A binder for this helix-turn-helix domain-containing protein from Bacillota faced a chemically mixed surface. Leucines, valines and aromatic rings offered nonpolar area to bury, but the same site held acidic side chains and a glycine-containing loop, polar groups that need new partners when water is pushed away. An antibody Fv was varied against this site one replacement at a time. All structures and outcomes described here came from computation, not from experiment.

Target sequence: MFNIAWKGADTLLKSNEAYKLVFREYPDVVNVEQMCEMLGGISTKTGYRLLKQNKIKHFKIGRSYKIPKLHIFEYLDVVQESNA

Starting Fv: VH: EVQLVQSGAEVKKPGSSVKVSCKASGGKFINYYYSWVRQAPGQGLEWMGAIILKADYANYAQKFQGRVTITADESTSTAYMELSSLRSEDTAVYYCARGPLYKGYFLYWGQGTLVTVSS VL: NFMLTQPHSVSESPGKTVTISCTRSSGSIRRFGAQWYQQRPGSAPTTVIYEDSKRSSGVPDRFSGSIDSSSNSASLTISGLKTEDEADYYCQSSDNRDGLFVFGGGTKLTVL

In silico complex, binder last:
Amino acid sequence: MFNIAWKGADTLLKSNEAYKLVFREYPDVVNVEQMCEMLGGISTKTGYRLLKQNKIKHFKIGRSYKIPKLHIFEYLDVVQESNA
Amino acid sequence: EVQLVQSGAEVKKPGSSVKVSCKASGGKFINYYYSWVRQAPGQGLEWMGAIILKADYANYAQKFQGRVTITADESTSTAYMELSSLRSEDTAVYYCARGPLYKGYFLYWGQGTLVTVSS
Amino acid sequence: NFMLTQPHSVSESPGKTVTISCTRSSGSIRRFGAQWYQQRPGSAPTTVIYEDSKRSSGVPDRFSGSIDSSSNSASLTISGLKTEDEADYYCQSSDNRDGLFVFGGGTKLTVL
Repeated sequence: MFNIAWKGADTLLKSNEAYKLVFREYPDVVNVEQMCEMLGGISTKTGYRLLKQNKIKHFKIGRSYKIPKLHIFEYLDVVQESNA
Repeated sequence: EVQLVQSGAEVKKPGSSVKVSCKASGGKFINYYYSWVRQAPGQGLEWMGAIILKADYANYAQKFQGRVTITADESTSTAYMELSSLRSEDTAVYYCARGPLYKGYFLYWGQGTLVTVSS
Repeated sequence: NFMLTQPHSVSESPGKTVTISCTRSSGSIRRFGAQWYQQRPGSAPTTVIYEDSKRSSGVPDRFSGSIDSSSNSASLTISGLKTEDEADYYCQSSDNRDGLFVFGGGTKLTVL
């Protein structure tokens, strides 16, 4: 598991490293409830607010929010942002 | 380096409120989980609640719901805990603690703030 | 909600090895993780072990942490005991589904 202390070690990961090391029990694309668990157990009300405010990149299928784990990692400042 | 420096000891009367501060240095203030943990004399550690400043979200242990308010000020890198309707049982050392948002632990602890509630 | 159960006290002689247990009442301790904090008398807690088995900076390698999934418990093992290891030790775990943090009741370690 990732062993670099956040206080002066390299805390930024490439996206493929983050998927292997962080929140492995969650699928690559999560729903709002799963996102809220990954964000430290915030309420779904707060989760929807973050999505509506575009604080976390996401997409929709119909009316359902879908959030790639990578965008959660970017929000948490765990990974380098991908080039578009 | 990381430091969490808390405000000084306080003596309070029952029924009043106390607000303890925790000034953080090191790292980006908004990227951490700031918790408050208390310890009554001779007792163990008791988690009170925490703030996730990045999500503008505070969560509280059920025991303290309605009496505790945890806030933070990004401009001064300071977290706060306010406990209202103080009782003698609230006499304790109050610690702030800090850890990464996506992990469930604390890496750094403040020095503690003694709050004494007496007549 | 869940509880973490620790022995109230343990003791052992200098140079020997002690193990402090921490049993989680519900939910997998391996999934949610376990941490260990040391508190010397009159001092604030300090982090010794995080993420089950990782040592904080400056913690000697004679401190180790482990998980036993079959008993749903964590252990802190201290080998080569020194008198400065005399302290209270708290395990901690969490549940990121509800955002709660829980401490064990603490274990007083006495080094004879």

Residues were numbered sequentially along each chain, not by an antibody scheme. In the starting model, heavy Leu101 and Tyr102 of CDR-H3 met a hydrophobic patch around target Leu76, while heavy Asn31 and Lys54 engaged target Asp77. Light Asn96 and Arg97 of CDR-L3 lay against target Glu37. Each step was compared with the running best, initially this design.

The first step, light K54Y, was disfavored by the calculation. Light Lys54, in CDR-L2, had no consistent contact with the target, and the tyrosine variant could not be placed with confidence. The contacts did not explain the loss, and the lysine stayed.

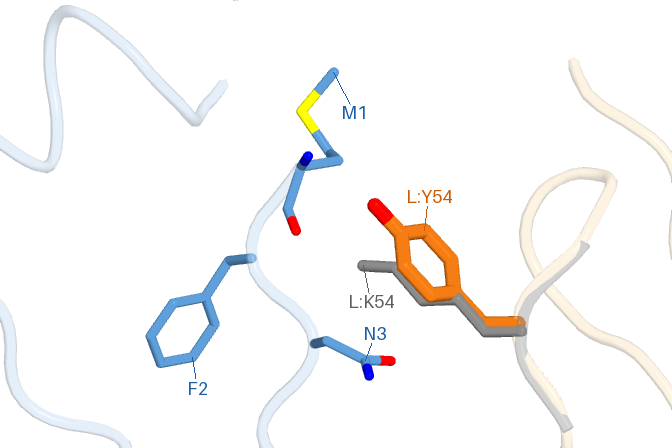
Light K54Y is laid onto the earlier pose near target Met1, Phe2 and Asn3, with the old side chain gray, the new one orange and target residues blue. These views use one predicted model apiece and draw its polar contacts as dashes; the discussion ignores those that don't recur across predictions.

Light R31H, in CDR-L1, came out behind in the prediction and was dropped. The arginine had only grazed target Tyr26 and Glu37, and the histidine variant had no reliable pose. A shorter, mostly neutral side chain may have given up an attraction to the glutamate, since opposite charges interact even without close packing.

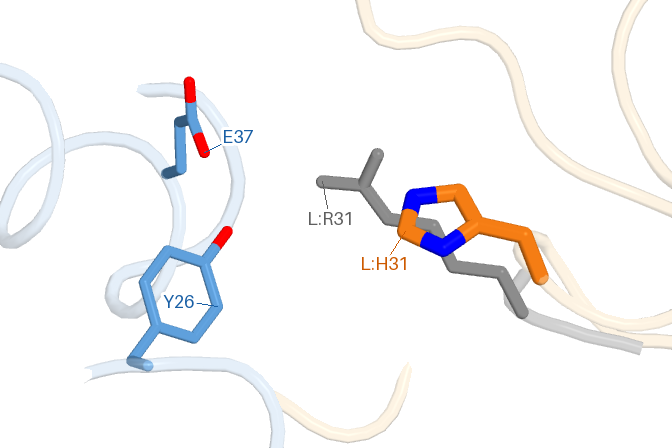
Light R31H is overlaid on the earlier pose beside target Tyr26 and Glu37.

Heavy L101I, in CDR-H3, gave a better predicted binder and became the running best. Leucine had rested against target Leu76, whereas isoleucine reached both Leu76 and Leu39. The pose also shifted, and light Asn96 gained a hydrogen bond to target Tyr26. The two side chains differ only in where they branch, so the benefit probably came from shape, directly or through the adjusted pose.

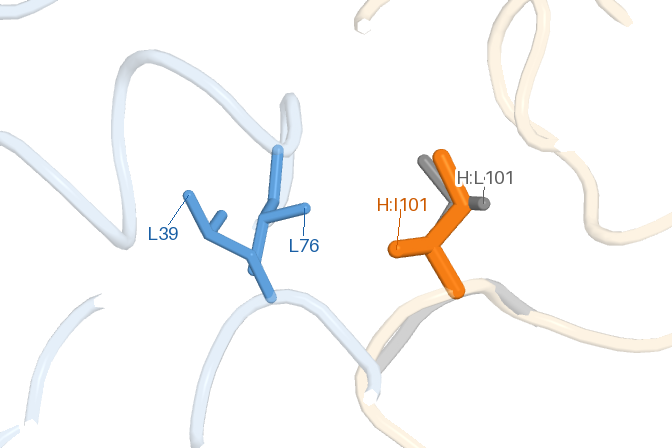
Heavy L101I is shown with target Leu39 and Leu76.

With light N96D, in CDR-L3, the modelled interaction became far weaker, and asparagine was retained. It had packed against target Glu37 and hydrogen-bonded to target Tyr26 and the backbones of Glu37 and Gly41, the latter through its own backbone. No dependable pose emerged for the variant. Aspartate has nearly the same shape, but its side chain cannot donate a hydrogen bond, and its charge was plausibly unwelcome beside the glutamate.

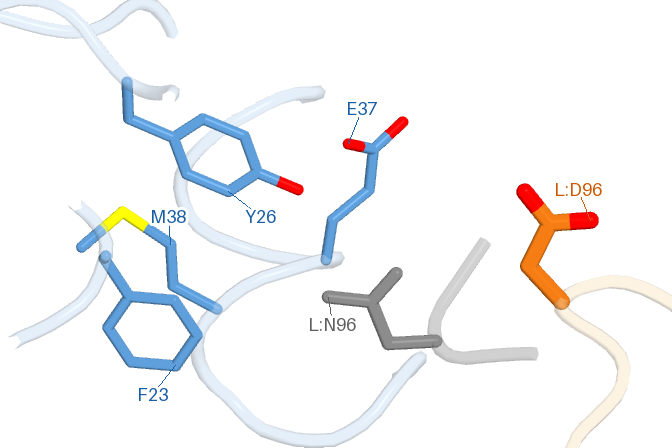
Light N96D is laid onto the earlier pose among target Phe23, Tyr26, Glu37 and Met38.

In the same loop, light D98I underperformed in silico by a wide margin and was set aside. The aspartate had merely brushed target Gly41, and the variant's placement was uncertain. So faint a contact could not account for so large a loss.

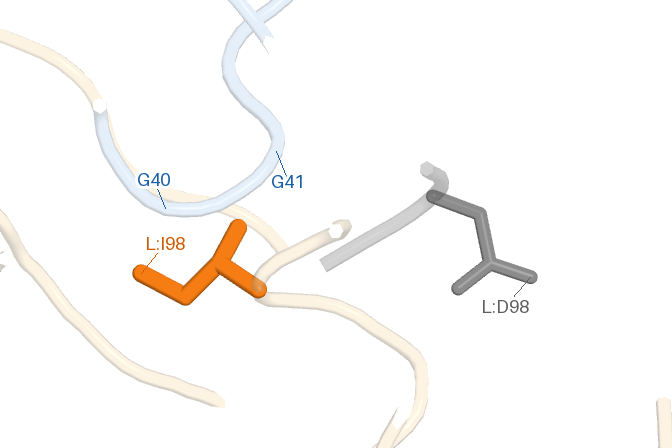
Light D98I is superimposed on the earlier pose near target Gly40 and Gly41.

Heavy L107Q, in CDR-H3, was favored by the calculation and carried forward. The leucine had touched target Trp6 in the starting model but had no stable contact in the running best, and glutamine only skimmed target Ala9. With so little new contact, one possible reading was that a polar side chain better suited the edge of the interface.

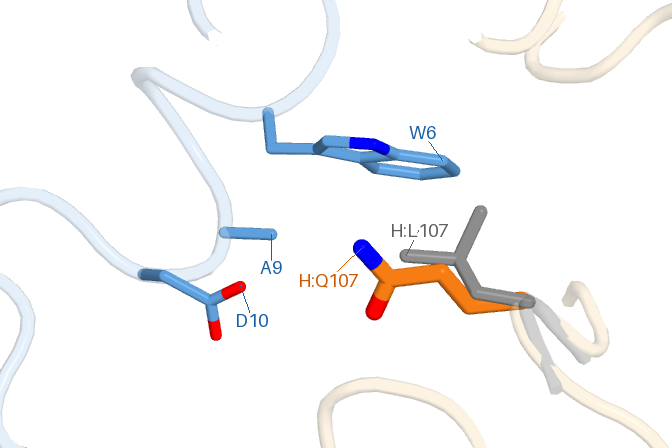
Heavy L107Q is shown with target Trp6, Ala9 and Asp10.

Heavy Y32K, in CDR-H1, made a poorer predicted binder and was not kept. The tyrosine's hydrogen bond to target Asp10 became a salt bridge, and light Thr47 and Ser56 gained contact with target Trp6, but heavy Asn31 lost its packing against target Asp77. The new charge pair may not have repaid the loss of the ring and the cost of stripping water from lysine.

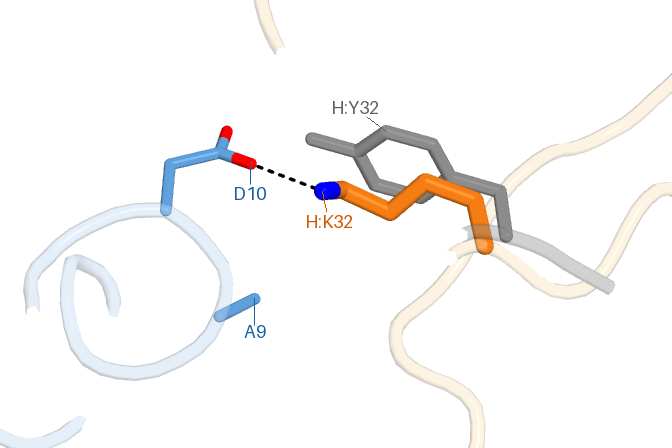
Heavy Y32K appears beside target Ala9 and Asp10.

Light S56A, in CDR-L2, left the prediction about level. Serine had no lasting target contact, while alanine leaned on target Trp6, and heavy Ile52 came against target Gly40. These added contacts brought no clear advantage, so the running best stood.

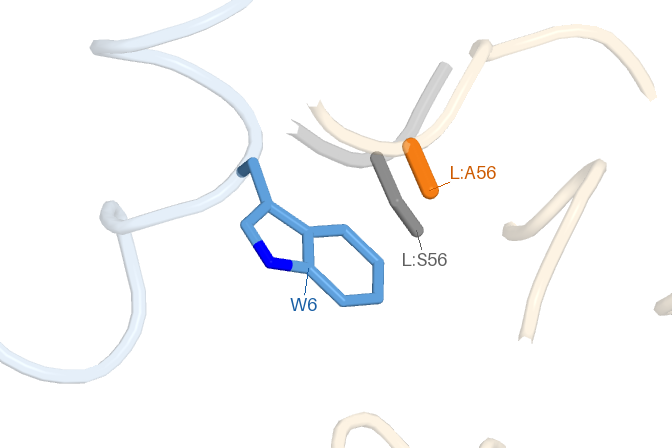
Light S56A is shown next to target Trp6.

Heavy Y57N, in CDR-H2, performed about equally in silico and was not adopted. Tyrosine had lain across target Ile42, Ser43 and Thr46. Asparagine still packed against Ile42 and Thr46 and added hydrogen bonds to Thr46 and the Ser43 backbone. Nearby, heavy Asn59 bonded to the backbone of target Gly41, and heavy Ile52 met target Gly40. Polar contacts apparently made up for the missing ring without surpassing it.

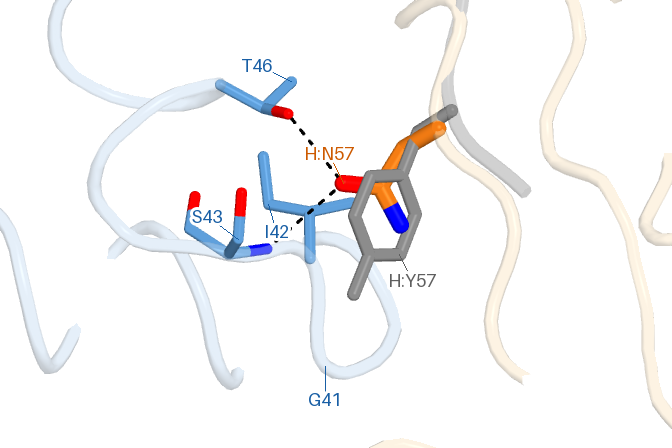
Heavy Y57N is shown with target Gly41, Ile42, Ser43 and Thr46.

Heavy Y102F, in CDR-H3, fell far behind in the prediction and was discarded. Tyrosine had nestled against target Phe23, Leu76 and Val78, and the phenylalanine variant yielded no trustworthy pose. Only a hydroxyl was removed, yet no hydrogen bond from it to the target had been seen. It may have helped orient the ring or the loop, but the contacts left the cause open.

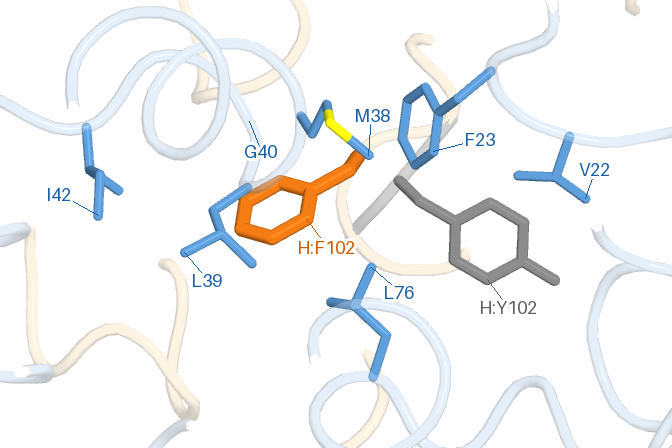
Heavy Y102F is laid onto the earlier pose among target residues including Val22, Phe23, Leu39 and Leu76.

Heavy P100K, also in CDR-H3, strengthened the modelled interaction and joined the running best. Proline had touched target Ala9, whereas lysine held no steady contact in this comparison; elsewhere, heavy Ile52 settled against target Gly40. The gain was perhaps indirect, arising from a less constrained backbone or from added positive charge near an acidic part of the target.

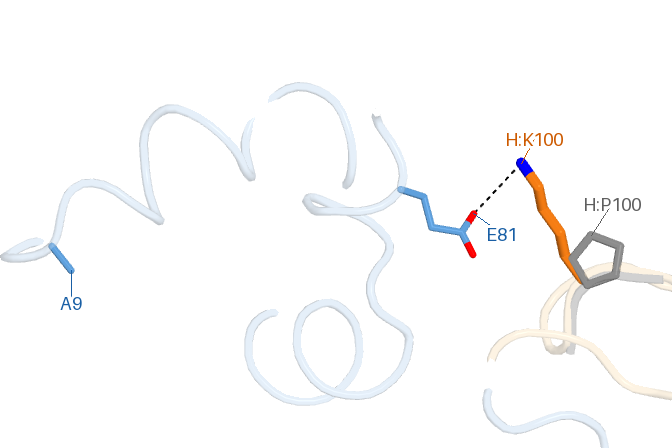
Heavy P100K is shown with target Ala9 and Glu81.

Heavy Y33R, in CDR-H1, outperformed the running best in silico and was kept. Tyrosine had made no persistent target contact. Arginine packed against target Gly40 and hydrogen-bonded to its backbone, while heavy Ile52 lost contact with that glycine. Glycine leaves its backbone accessible to a long hydrogen-bond donor, although this step alone could not separate gaining arginine from losing tyrosine.

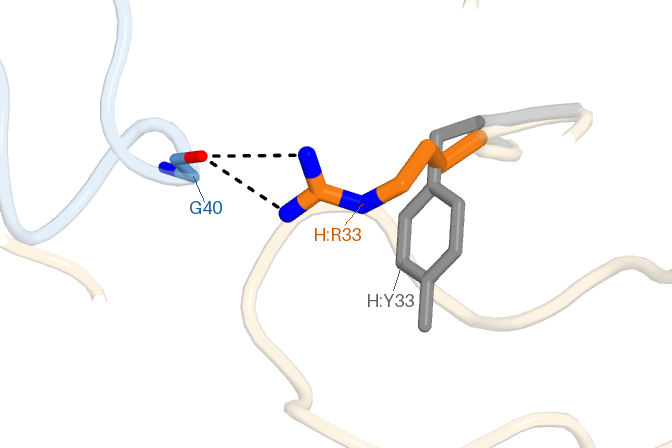
Heavy Y33R is shown at target Gly40, with the old binder laid onto the new pose.

The calculation disfavored heavy K54N, in CDR-H2, so lysine remained. Asparagine preserved the packing and its own backbone's hydrogen bond with target Tyr75, but lost a hydrogen bond to that residue's backbone and the salt bridge to target Asp77. New light-chain contacts with target Phe2, Ile4 and Ala5 did not compensate. Lysine's reach and charge both seemed useful here.

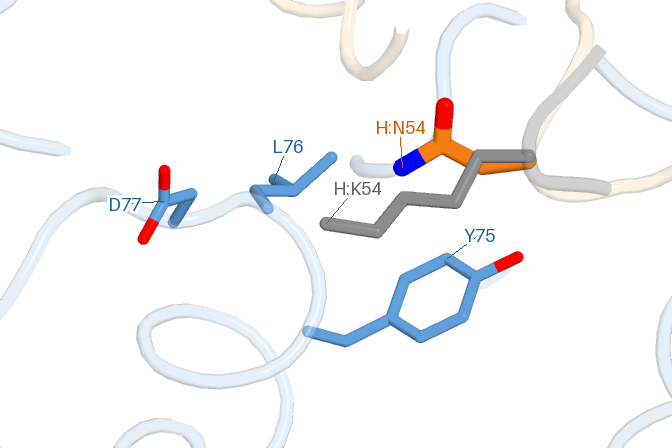
Heavy K54N appears with target Tyr75, Leu76 and Asp77.

Heavy R33Q made little difference to the prediction, and arginine stayed. Glutamine gave up both contacts with target Gly40, and heavy Ile52 returned to that residue. The arginine's hydrogen bond thus looked dispensable, suggesting that the earlier gain owed more to exchanging tyrosine for a flexible polar side chain.

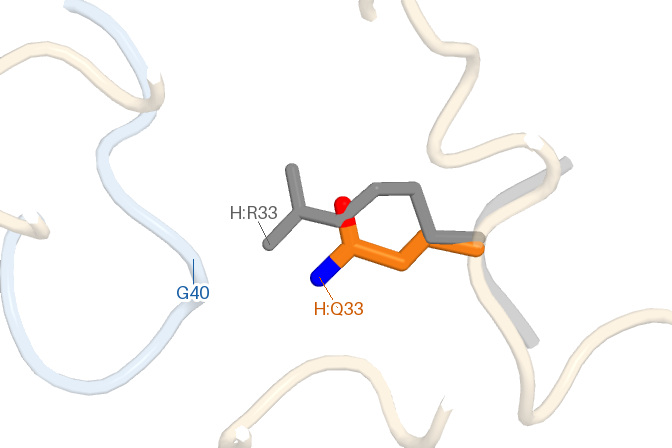
Heavy R33Q is shown beside target Gly40.

Light D98I, tried again on the current running best, came out about even in the prediction and was not taken up. Both side chains made only glancing contact with target Gly41. Heavy Ile52 gained contact with target Gly40, while light Asn96 lost its hydrogen bond to target Tyr26. Heavy Y33R/P100K/L107Q had been added since this replacement fared so poorly, so its effect appeared to depend on background, though none of the three could be singled out.

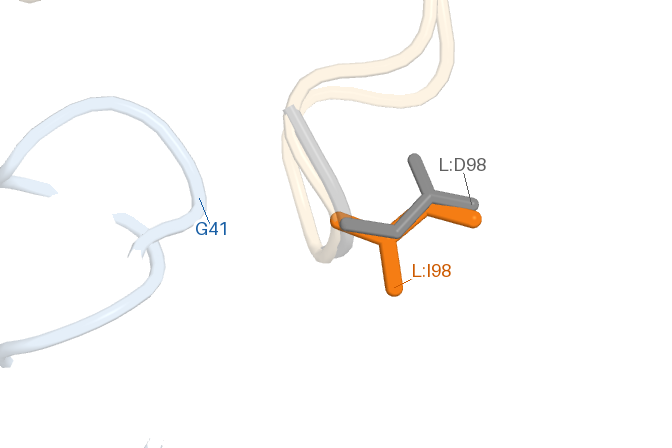
Light D98I is shown near target Gly41.

Light E51M, in CDR-L2, left the modelled interaction essentially unchanged. Glutamate had no regular partner on the target, and methionine reached target Asn3. That contact, outside the main site, seemed to add little, and glutamate was retained.

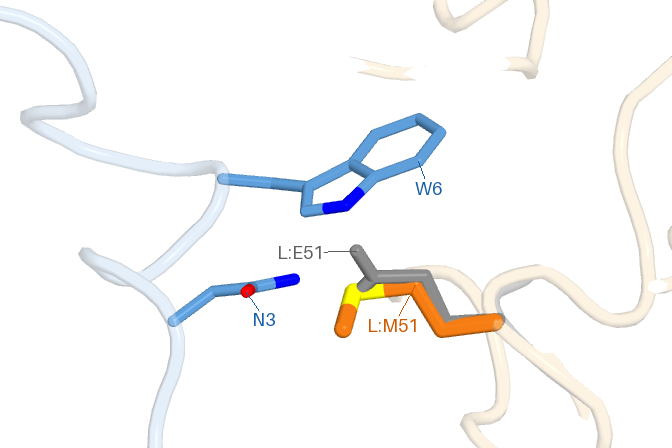
Light E51M appears with target Asn3 and Trp6.

The best design overall carried heavy Y33R/P100K/L101I/L107Q with an unchanged light chain. It was a far better predicted binder than the start, and its interface was modelled with confidence. In that model, heavy Lys100 did rest against target Ala9, and salt bridges joined heavy Lys28 to target Asp77 and light Arg31 to target Glu37.

Final Fv: VH: EVQLVQSGAEVKKPGSSVKVSCKASGGKFINYRYSWVRQAPGQGLEWMGAIILKADYANYAQKFQGRVTITADESTSTAYMELSSLRSEDTAVYYCARGKIYKGYFQYWGQGTLVTVSS VL: NFMLTQPHSVSESPGKTVTISCTRSSGSIRRFGAQWYQQRPGSAPTTVIYEDSKRSSGVPDRFSGSIDSSSNSASLTISGLKTEDEADYYCQSSDNRDGLFVFGGGTKLTVL

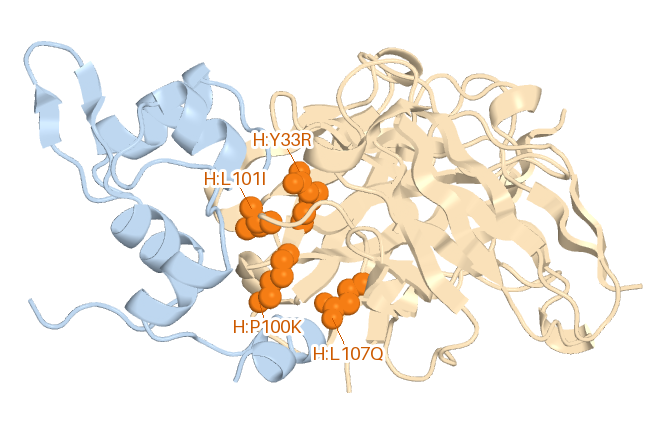
The whole final complex is shown with the target pale blue, the binder pale orange and the side chains that differ from the start as orange spheres.

Taken together, the predictions favored a closely fitted hydrophobic center, with isoleucine at heavy 101 against target Leu39 and Leu76, and tyrosine at heavy 102 against target Val22, Phe23, Leu76 and Val78. Around it they favored specific polar partners: lysine at heavy 54 for target Tyr75 and Asp77, tyrosine at heavy 32 for target Asp10, and a neutral amide at light 96 with arginine at light 31 near target Glu37. Flexible polar side chains were preferred at heavy 33, 100 and 107, while heavy 57 accepted either tyrosine or asparagine.

The calculations argued against an acid at light 96, phenylalanine at heavy 102, lysine at heavy 32, tyrosine at light 54, and shorter, less charged residues at heavy 54 or light 31. Isoleucine at light 98 was at best neutral, and extra light-chain contacts with the target's N-terminal segment came with no predicted gain in binding.